The target was a DUF1064 domain-containing protein from Bacteroidales: MSLNKKMMQTKYFSNKIVTPFGKFDSKKEYYEFLRLKDMEKRGEISNLMLQPCFEIIPKLTKKVKVKLKTKVKYVDRVDEMAAHYTADFSYFLPNGQMVVCEVKSQGTILARDYPLRRKLVKQLFKKWNSEQGKEIYIFKEII

The starting design was an 80-residue minibinder: QEALRRLKALQQQIQARLRRMLADSSGSAEEIFKAARRAFSSFMQRVQAAMADSSEDEKEEYREMQSEMQQFYPSVMRAQ

Predicted complex (target, then binder):
Amino acid sequence: MSLNKKMMQTKYFSNKIVTPFGKFDSKKEYYEFLRLKDMEKRGEISNLMLQPCFEIIPKLTKKVKVKLKTKVKYVDRVDEMAAHYTADFSYFLPNGQMVVCEVKSQGTILARDYPLRRKLVKQLFKKWNSEQGKEIYIFKEII
Amino acid sequence: QEALRRLKALQQQIQARLRRMLADSSGSAEEIFKAARRAFSSFMQRVQAAMADSSEDEKEEYREMQSEMQQFYPSVMRAQ
């Protein structure tokens, strides 16, 4: 499948790299991972996680009429799938705050819907923090 | 499917345990928050690993579990 391989390679406008720790979208992301891993070893942060995923728009369902042999009932069907934001990393500070971190790269810039998804996840964290009267989730963008 | 059912049960067990620890006031706040961070992180990573080998329908259920835990975590941290 020569064409399919070229299409996959053409979609590599981002500088993705393969490492012993997995695939990263850029060298910048990988170097940040290494920095965070070292901080974790020193106890400055804890529980470093890759690719944390947050639901920013819940799924939408609709009632659909289903005819059975002896009756009619209405069931829920998915109308629109949920939308998500996947950050590069998350980790905990010693005080229990969670930092959710995105490393801005060429791949991030090329993701057409990234600015919208970023706004939505920031609103989600603001809502959650406001509900608790504390700043617990922190969004961090590394430029 | 069986992994999904097990993780849903684990989620409920973690939430119930953390609620009990907060209600008992028997431990220090620091110990409770450490336990919460460990339980949250361990659960989220187990779900992420299970998602890697799952169907798209199963992935959405795993993401819903993650979302529920993410919404739950701030309520534990507020209880200081």

Binder helices 2 and 3 covered a site comprising target loop residues Asn47 to Gln51, strand residues including Phe54, Phe92, Gly96 and Met98, and a stretch from helical Trp128 to Tyr137. Every reported effect rested on how a predictive model rated the interface, so structures and outcomes alike were computed, not measured. Each mutant was made from and compared with the baseline, the best design up to that point.

The first mutant was Arg37Ala + Phe40Leu + Gln70Leu + Tyr73Phe. Binder Arg37, Phe40 and Tyr73 had surrounded target Phe92, while Gln70 and Tyr73 hydrogen-bonded to the target backbone at Cys53 and Gly96, respectively. Predicted affinity fell sharply. Leu40 and Phe73 still reached Phe92, but both of those hydrogen bonds disappeared. Removing the amide and hydroxyl probably left target backbone groups without partners, although no single change could be blamed.

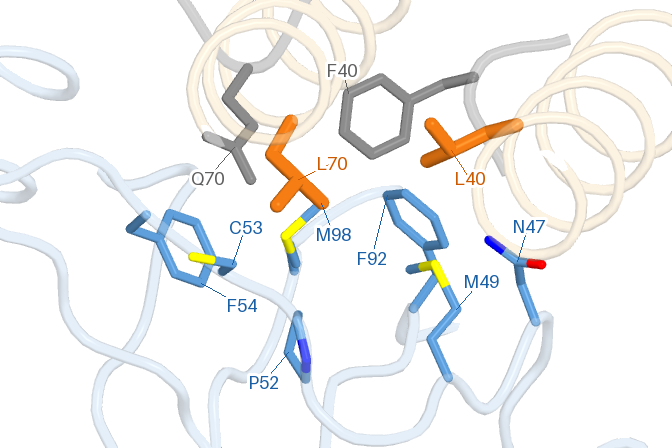
Gln70Leu and Phe40Leu near target Met49, Phe54, Phe92 and Met98, with old side chains gray, new ones orange and target residues blue. The close-ups each come from a single predicted structure, whose polar contacts are dashed; the discussion ignores those that don't recur across predictions.

Phe40Leu + Glu60Asn + Tyr73Leu + Gln80Tyr replaced both rings against target Phe92, an acid near target Glu55, and a terminal residue grazing target Lys134. This mutant was far less likely to bind, by the model. It could not be placed reliably, so lost aromatic packing was only a possible explanation.

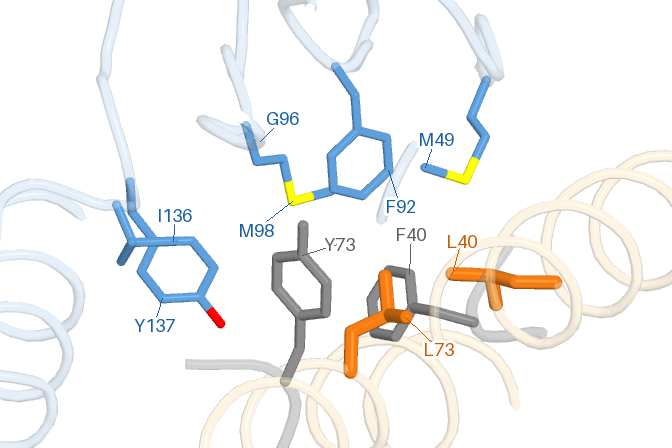
Tyr73Leu and Phe40Leu with target Phe92, Gly96 and Met98.

Met44His altered a side chain resting on target Met49. The change was predicted to be severely damaging. His44 kept that contact and hydrogen-bonded to the backbone of target Leu50, but binder Phe40 lost its hold on target Phe92 and Met98. A rigid, polar ring in place of flexible methionine apparently disturbed packing worth more than the added bond.

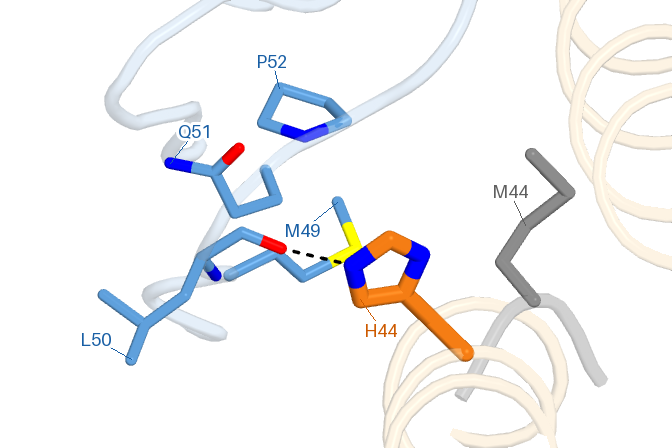
Met44His with target Met49, Leu50 and Gln51.

Met77Ile changed a residue that lay against target Gly96 and Ile136 and bonded through its backbone to target Lys134. Predicted affinity rose, and this mutant became the baseline. Ile77 retained all three interactions, while binder Phe33 gained contact with target Phe92, Pro94 and Gly96, and binder Gln48 and Arg78 gave up some contacts. The shorter, branched hydrophobic side chain may have let the helices settle more favorably.

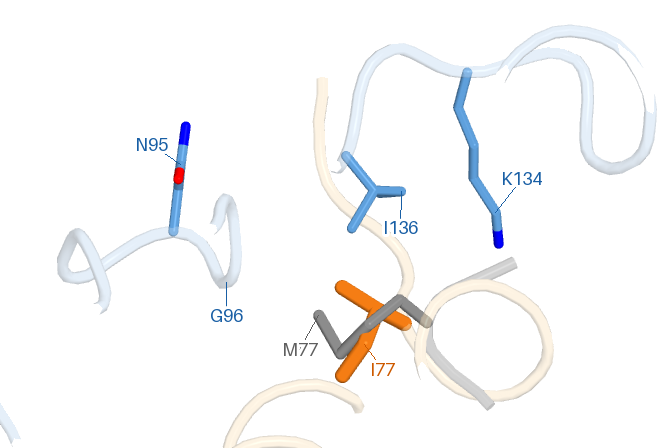
Met77Ile with target Gly96, Lys134 and Ile136.

Arg38Asp + Arg63His + Pro74Leu + Arg78Gly followed. Arg38 had lacked a stable partner, Arg63 had touched target His84, Pro74 had met target Ile136 and Tyr137, and Arg78 had grazed target Lys134. The combination was predicted to be advantageous and joined Ile77 in the baseline. Leu74 additionally reached target Trp128 and Gln132, Asp38 hydrogen-bonded to target Asn47, His63 stayed on His84, and Gly78 made little contact. Leucine offers more hydrophobic surface than proline and suits a helix better, which plausibly helped, but its contribution was not isolated.

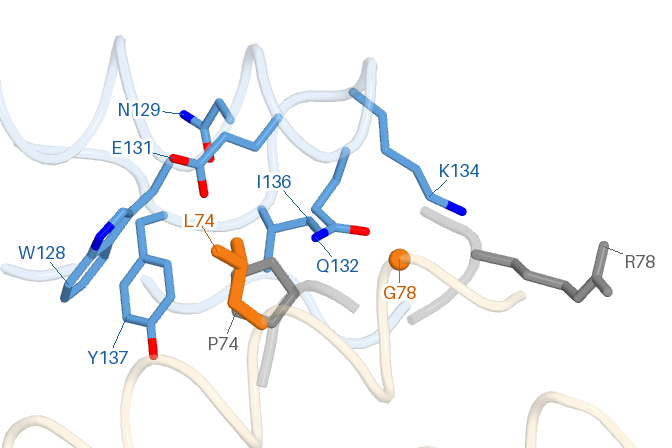
Pro74Leu and Arg78Gly with target Trp128, Gln132, Ile136 and Tyr137.

Ile77Thr put a smaller, more polar residue where isoleucine met target Gly96 and Ile136. Computed binding hardly moved, and Ile77 was kept. Thr77 touched both partners but lacked the backbone bond to target Lys134, suggesting that a compact, branched shape mattered more than that bond.

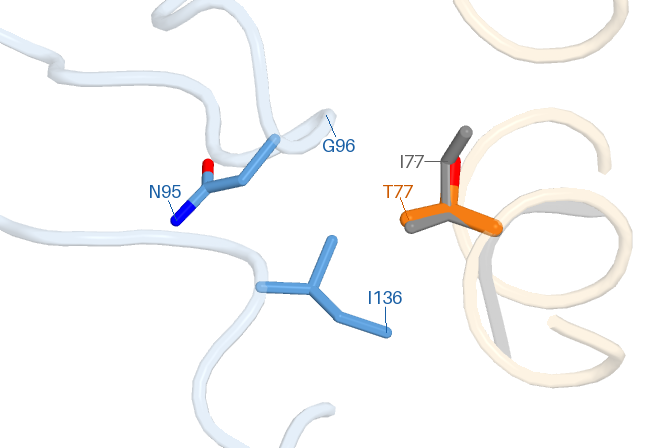
Ile77Thr with target Asn95, Gly96 and Ile136.

Phe33Ala removed a ring lying on target Asn95 and Gly96. It was predicted to be tolerated, leaving the baseline unchanged. Ala33 only skimmed that surface, and binder Arg37 lost packing with target Ser46 and its bond to target Asn47, so these interactions appeared dispensable.

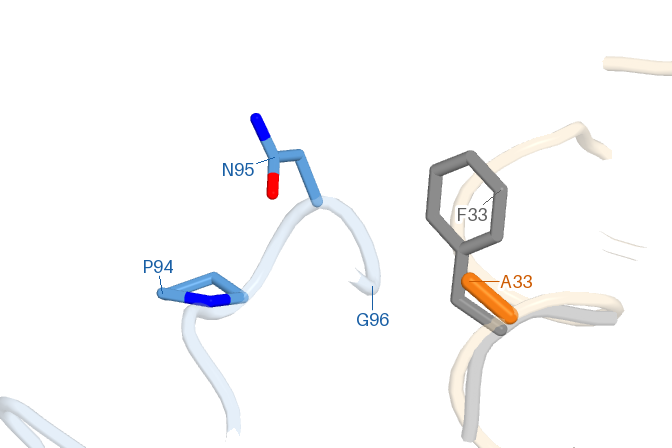
Phe33Ala with target Pro94, Asn95 and Gly96.

Ser41Asn enlarged a residue touching target Asn47. Predicted affinity held steady, and serine stayed. Asn41 also reached target Met49, a contact that seemed to add little.

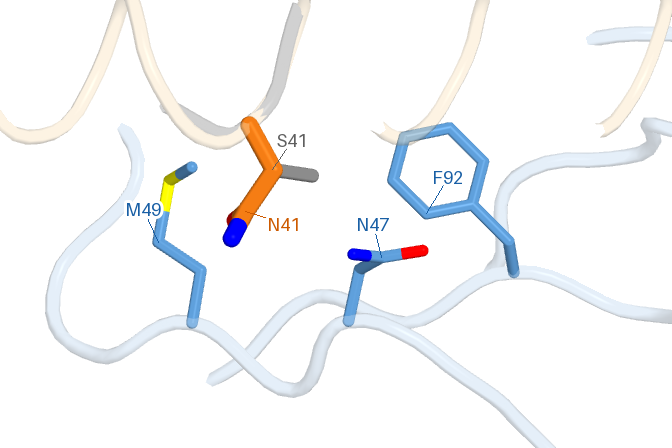
Ser41Asn with target Asn47, Met49 and Phe92.

The next mutant was Phe40Ile + Ser41Leu + Ser75Tyr + Ile77Tyr. On the target, Phe40 had contacted Phe92 and Met98, Ser41 had touched Asn47, Ser75 had brushed Gln132, and Ile77 had covered Gly96 and Ile136. Computed binding went down. Leu41 added target Met49 and Tyr77 bonded to the backbone of target Asn95, but neither Ile40 nor Tyr75 found a stable partner. Loss of the Phe40 ring was a likely cause, though bulk at position 77 may also have contributed.

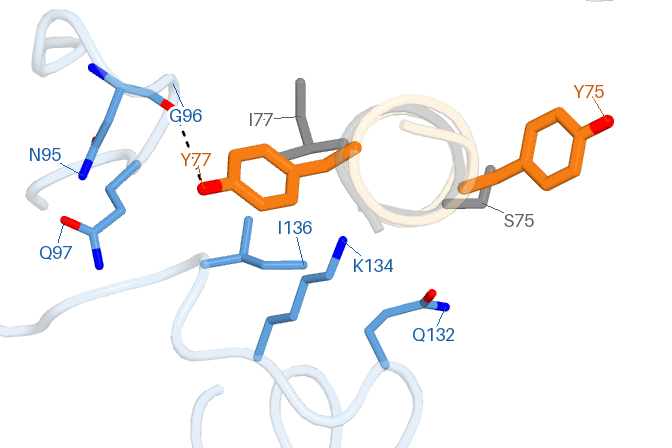
Ile77Tyr and Ser75Tyr with target Asn95, Gly96, Gln132 and Ile136.

Ser41Ala removed the hydroxyl from the residue beside target Asn47. The change was predicted to be neutral and was not adopted. Ala41 touched target Asn47 and Met49, and the hydroxyl appeared unnecessary.

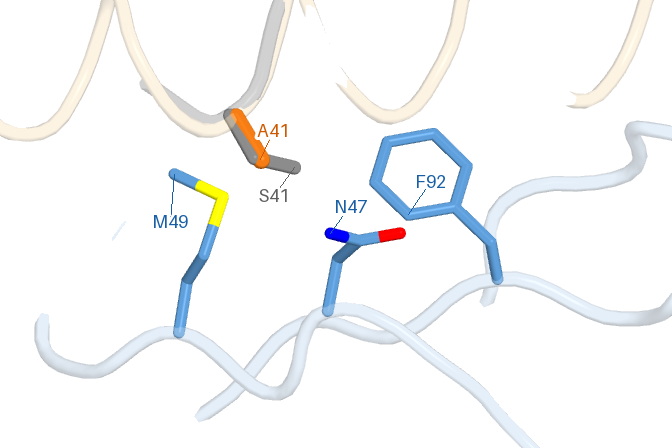
Ser41Ala with target Asn47, Met49 and Phe92.

Gln80Met altered the binder's terminal residue, which had only marginal contact with target Lys134. The mutant was about as likely to bind as the baseline, by the model, and was set aside. Met80 remained just as peripheral, presumably with little surface to bury.

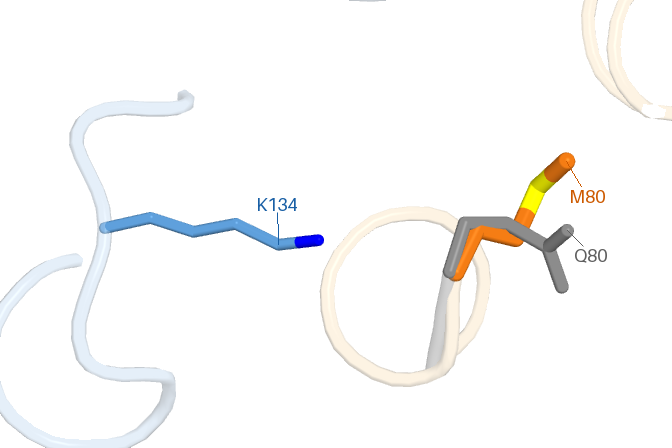
Gln80Met with target Lys134.

In Phe33Tyr + Gln45Thr + Glu60Asp + Gln66Arg, the original Phe33 had rested on target Asn95 and Gly96, and Glu60 had sat near the like-charged target Glu55. Gln45 had grazed target Leu48 and Met49, and Gln66 target Cys53. Predicted affinity was essentially unchanged, and the baseline stood. Tyr33 kept the ring's contacts, Asp60 formed a salt bridge with target Lys59 and Arg66 leaned on Cys53, while binder Gln48 lost its bond to target Gln51. Gains and losses may have cancelled, or competition from water may have limited the salt bridge's value.

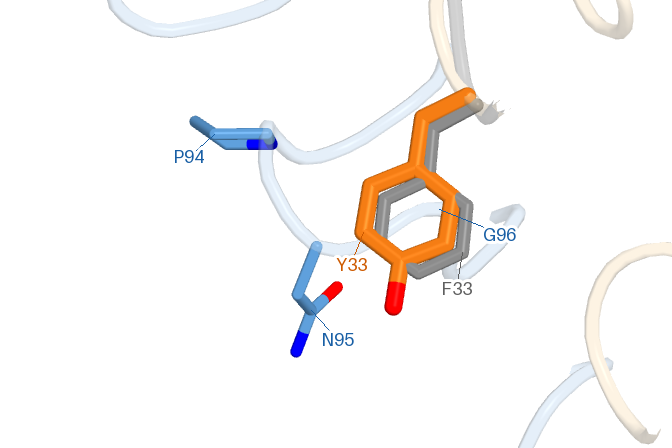
Phe33Tyr with target Pro94, Asn95 and Gly96.

Tyr73Ser shortened a side chain that lay against target Phe92 and Met98 and hydrogen-bonded to the backbone of target Gly96. It was expected to reduce affinity. Ser73 made no lasting contact, binder Gln70 lost its backbone bond to target Tyr137, and binder Ile77 left Gly96. Serine has a hydroxyl too, but apparently lacked the reach and packing surface of the ring.

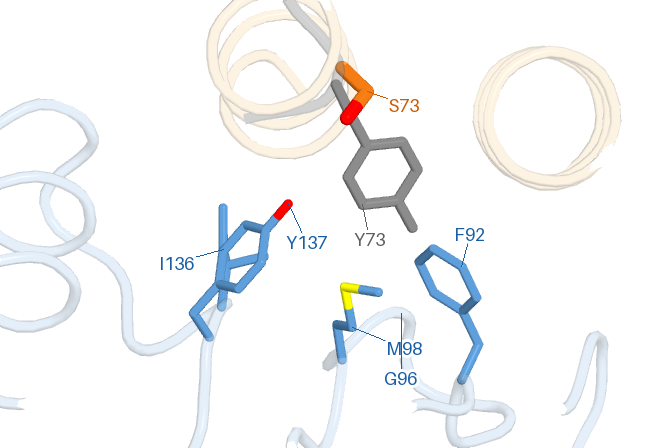
Tyr73Ser with target Phe92, Gly96, Met98 and Tyr137.

Ser41His introduced a ring where serine touched target Asn47. Computed binding stayed level, and the change was not carried forward. His41 kept that contact and bonded to the backbone of target Leu48. With asparagine and alanine also tolerated, this position seemed permissive.

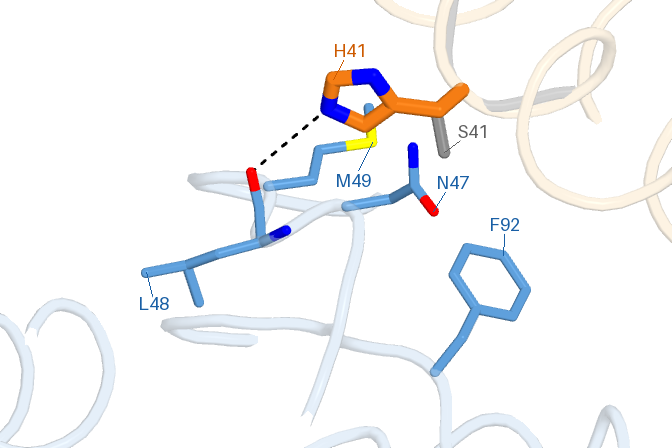
Ser41His with target Asn47, Leu48 and Met49.

Ser67Ala changed a residue that only brushed target Glu55. It was predicted to be tolerated, without displacing the baseline. Ala67 had no consistent partner, as might be expected at the margin of the interface.

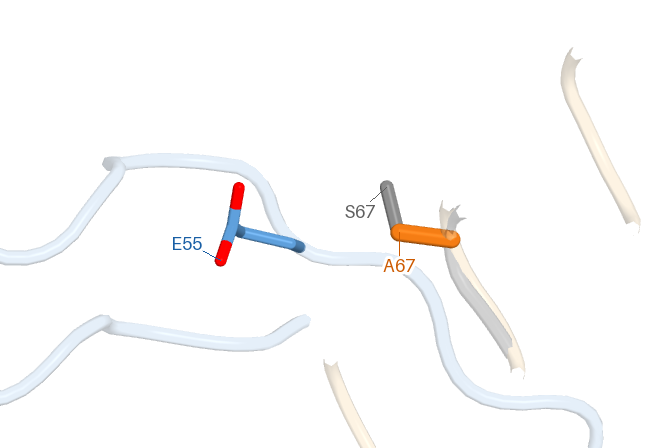
Ser67Ala with target Glu55.

Glu60Asp + Gln70Leu + Tyr73Lys + Leu74Phe altered the acid near target Glu55, the side chains bonded to target Cys53 and Gly96, and the leucine against target Trp128 and Ile136. Predicted affinity fell steeply. No dependable binding arrangement emerged, so contacts could not explain the result. Losing the glutamine amide and placing charged lysine at a hydrophobic patch were plausible causes.

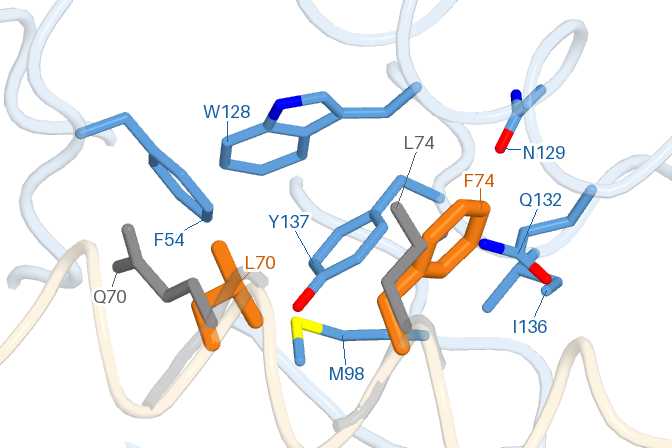
Leu74Phe and Gln70Leu, overlaid on the baseline pose, with target Phe54, Met98, Trp128 and Tyr137.

Arg37Lys + Gln71Leu + Tyr73Phe + Leu74Phe replaced an arginine bonded to target Ser46 and Asn47, the tyrosine bonded to target Gly96, and two residues touching target Trp128. The combination was expected to reduce affinity greatly. Lys37 kept the Ser46 bond and Leu71 stayed on Trp128, but Phe73 lost both the Gly96 bond and contact with target Met98. Phe74 gained a backbone bond to target Gln132 but left target Ile136, and binder Phe40 also parted from Met98. The missing hydroxyl and the larger residue at 74 may together have unsettled the central packing.

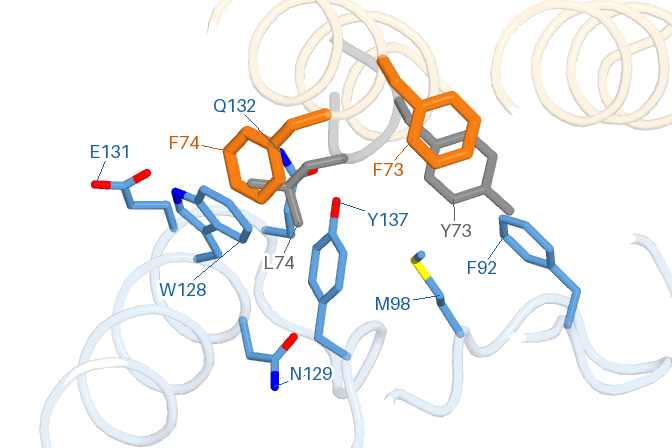
Leu74Phe and Tyr73Phe with target Phe92, Met98, Trp128 and Gln132.

The best design overall carried Arg38Asp + Arg63His + Pro74Leu + Met77Ile + Arg78Gly, with a confidently modelled interface and predicted affinity far above that of the start: QEALRRLKALQQQIQARLRRMLADSSGSAEEIFKAARDAFSSFMQRVQAAMADSSEDEKEEYHEMQSEMQQFYLSVIGAQ

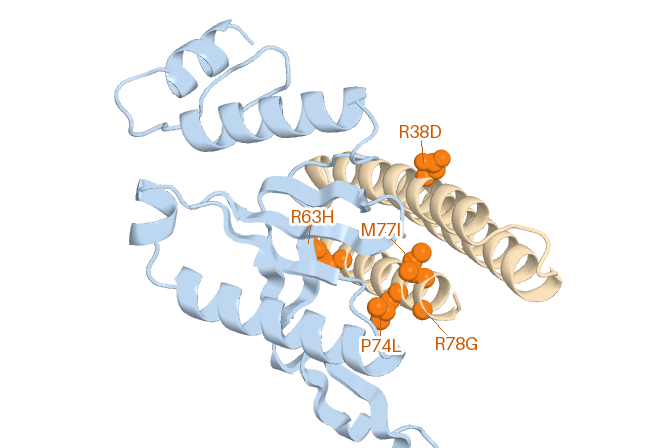
The final complex, with the target pale blue, the binder pale orange and side chains that differ from the start as orange spheres.

The predictions favored a hydrophobic center supported by hydrogen bonds to the target backbone. They called for aromatic binder residues at 40 and 73 against target Phe92 and Met98, with tyrosine at 73 to reach target Gly96, and a flexible, nonpolar Met44 on target Met49. Binder Gln70 linked target Cys53 and Tyr137, although it and Phe40 were only ever changed in combinations. A compact, branched residue was preferred at binder position 77, and Leu74, spanning target Trp128, Gln132, Ile136 and Tyr137, belonged to a favorable set of changes.

Binder positions 33, 41, 67 and 80 tolerated the single changes tried, and extra polar contacts did not reliably raise predicted affinity. The predictions argued against histidine at 44 and serine at 73 and, with less certainty about the individual causes, against combinations that removed the Phe40 ring, the Gln70 amide or the Tyr73 hydroxyl, or that placed aromatic residues at 74 or 77.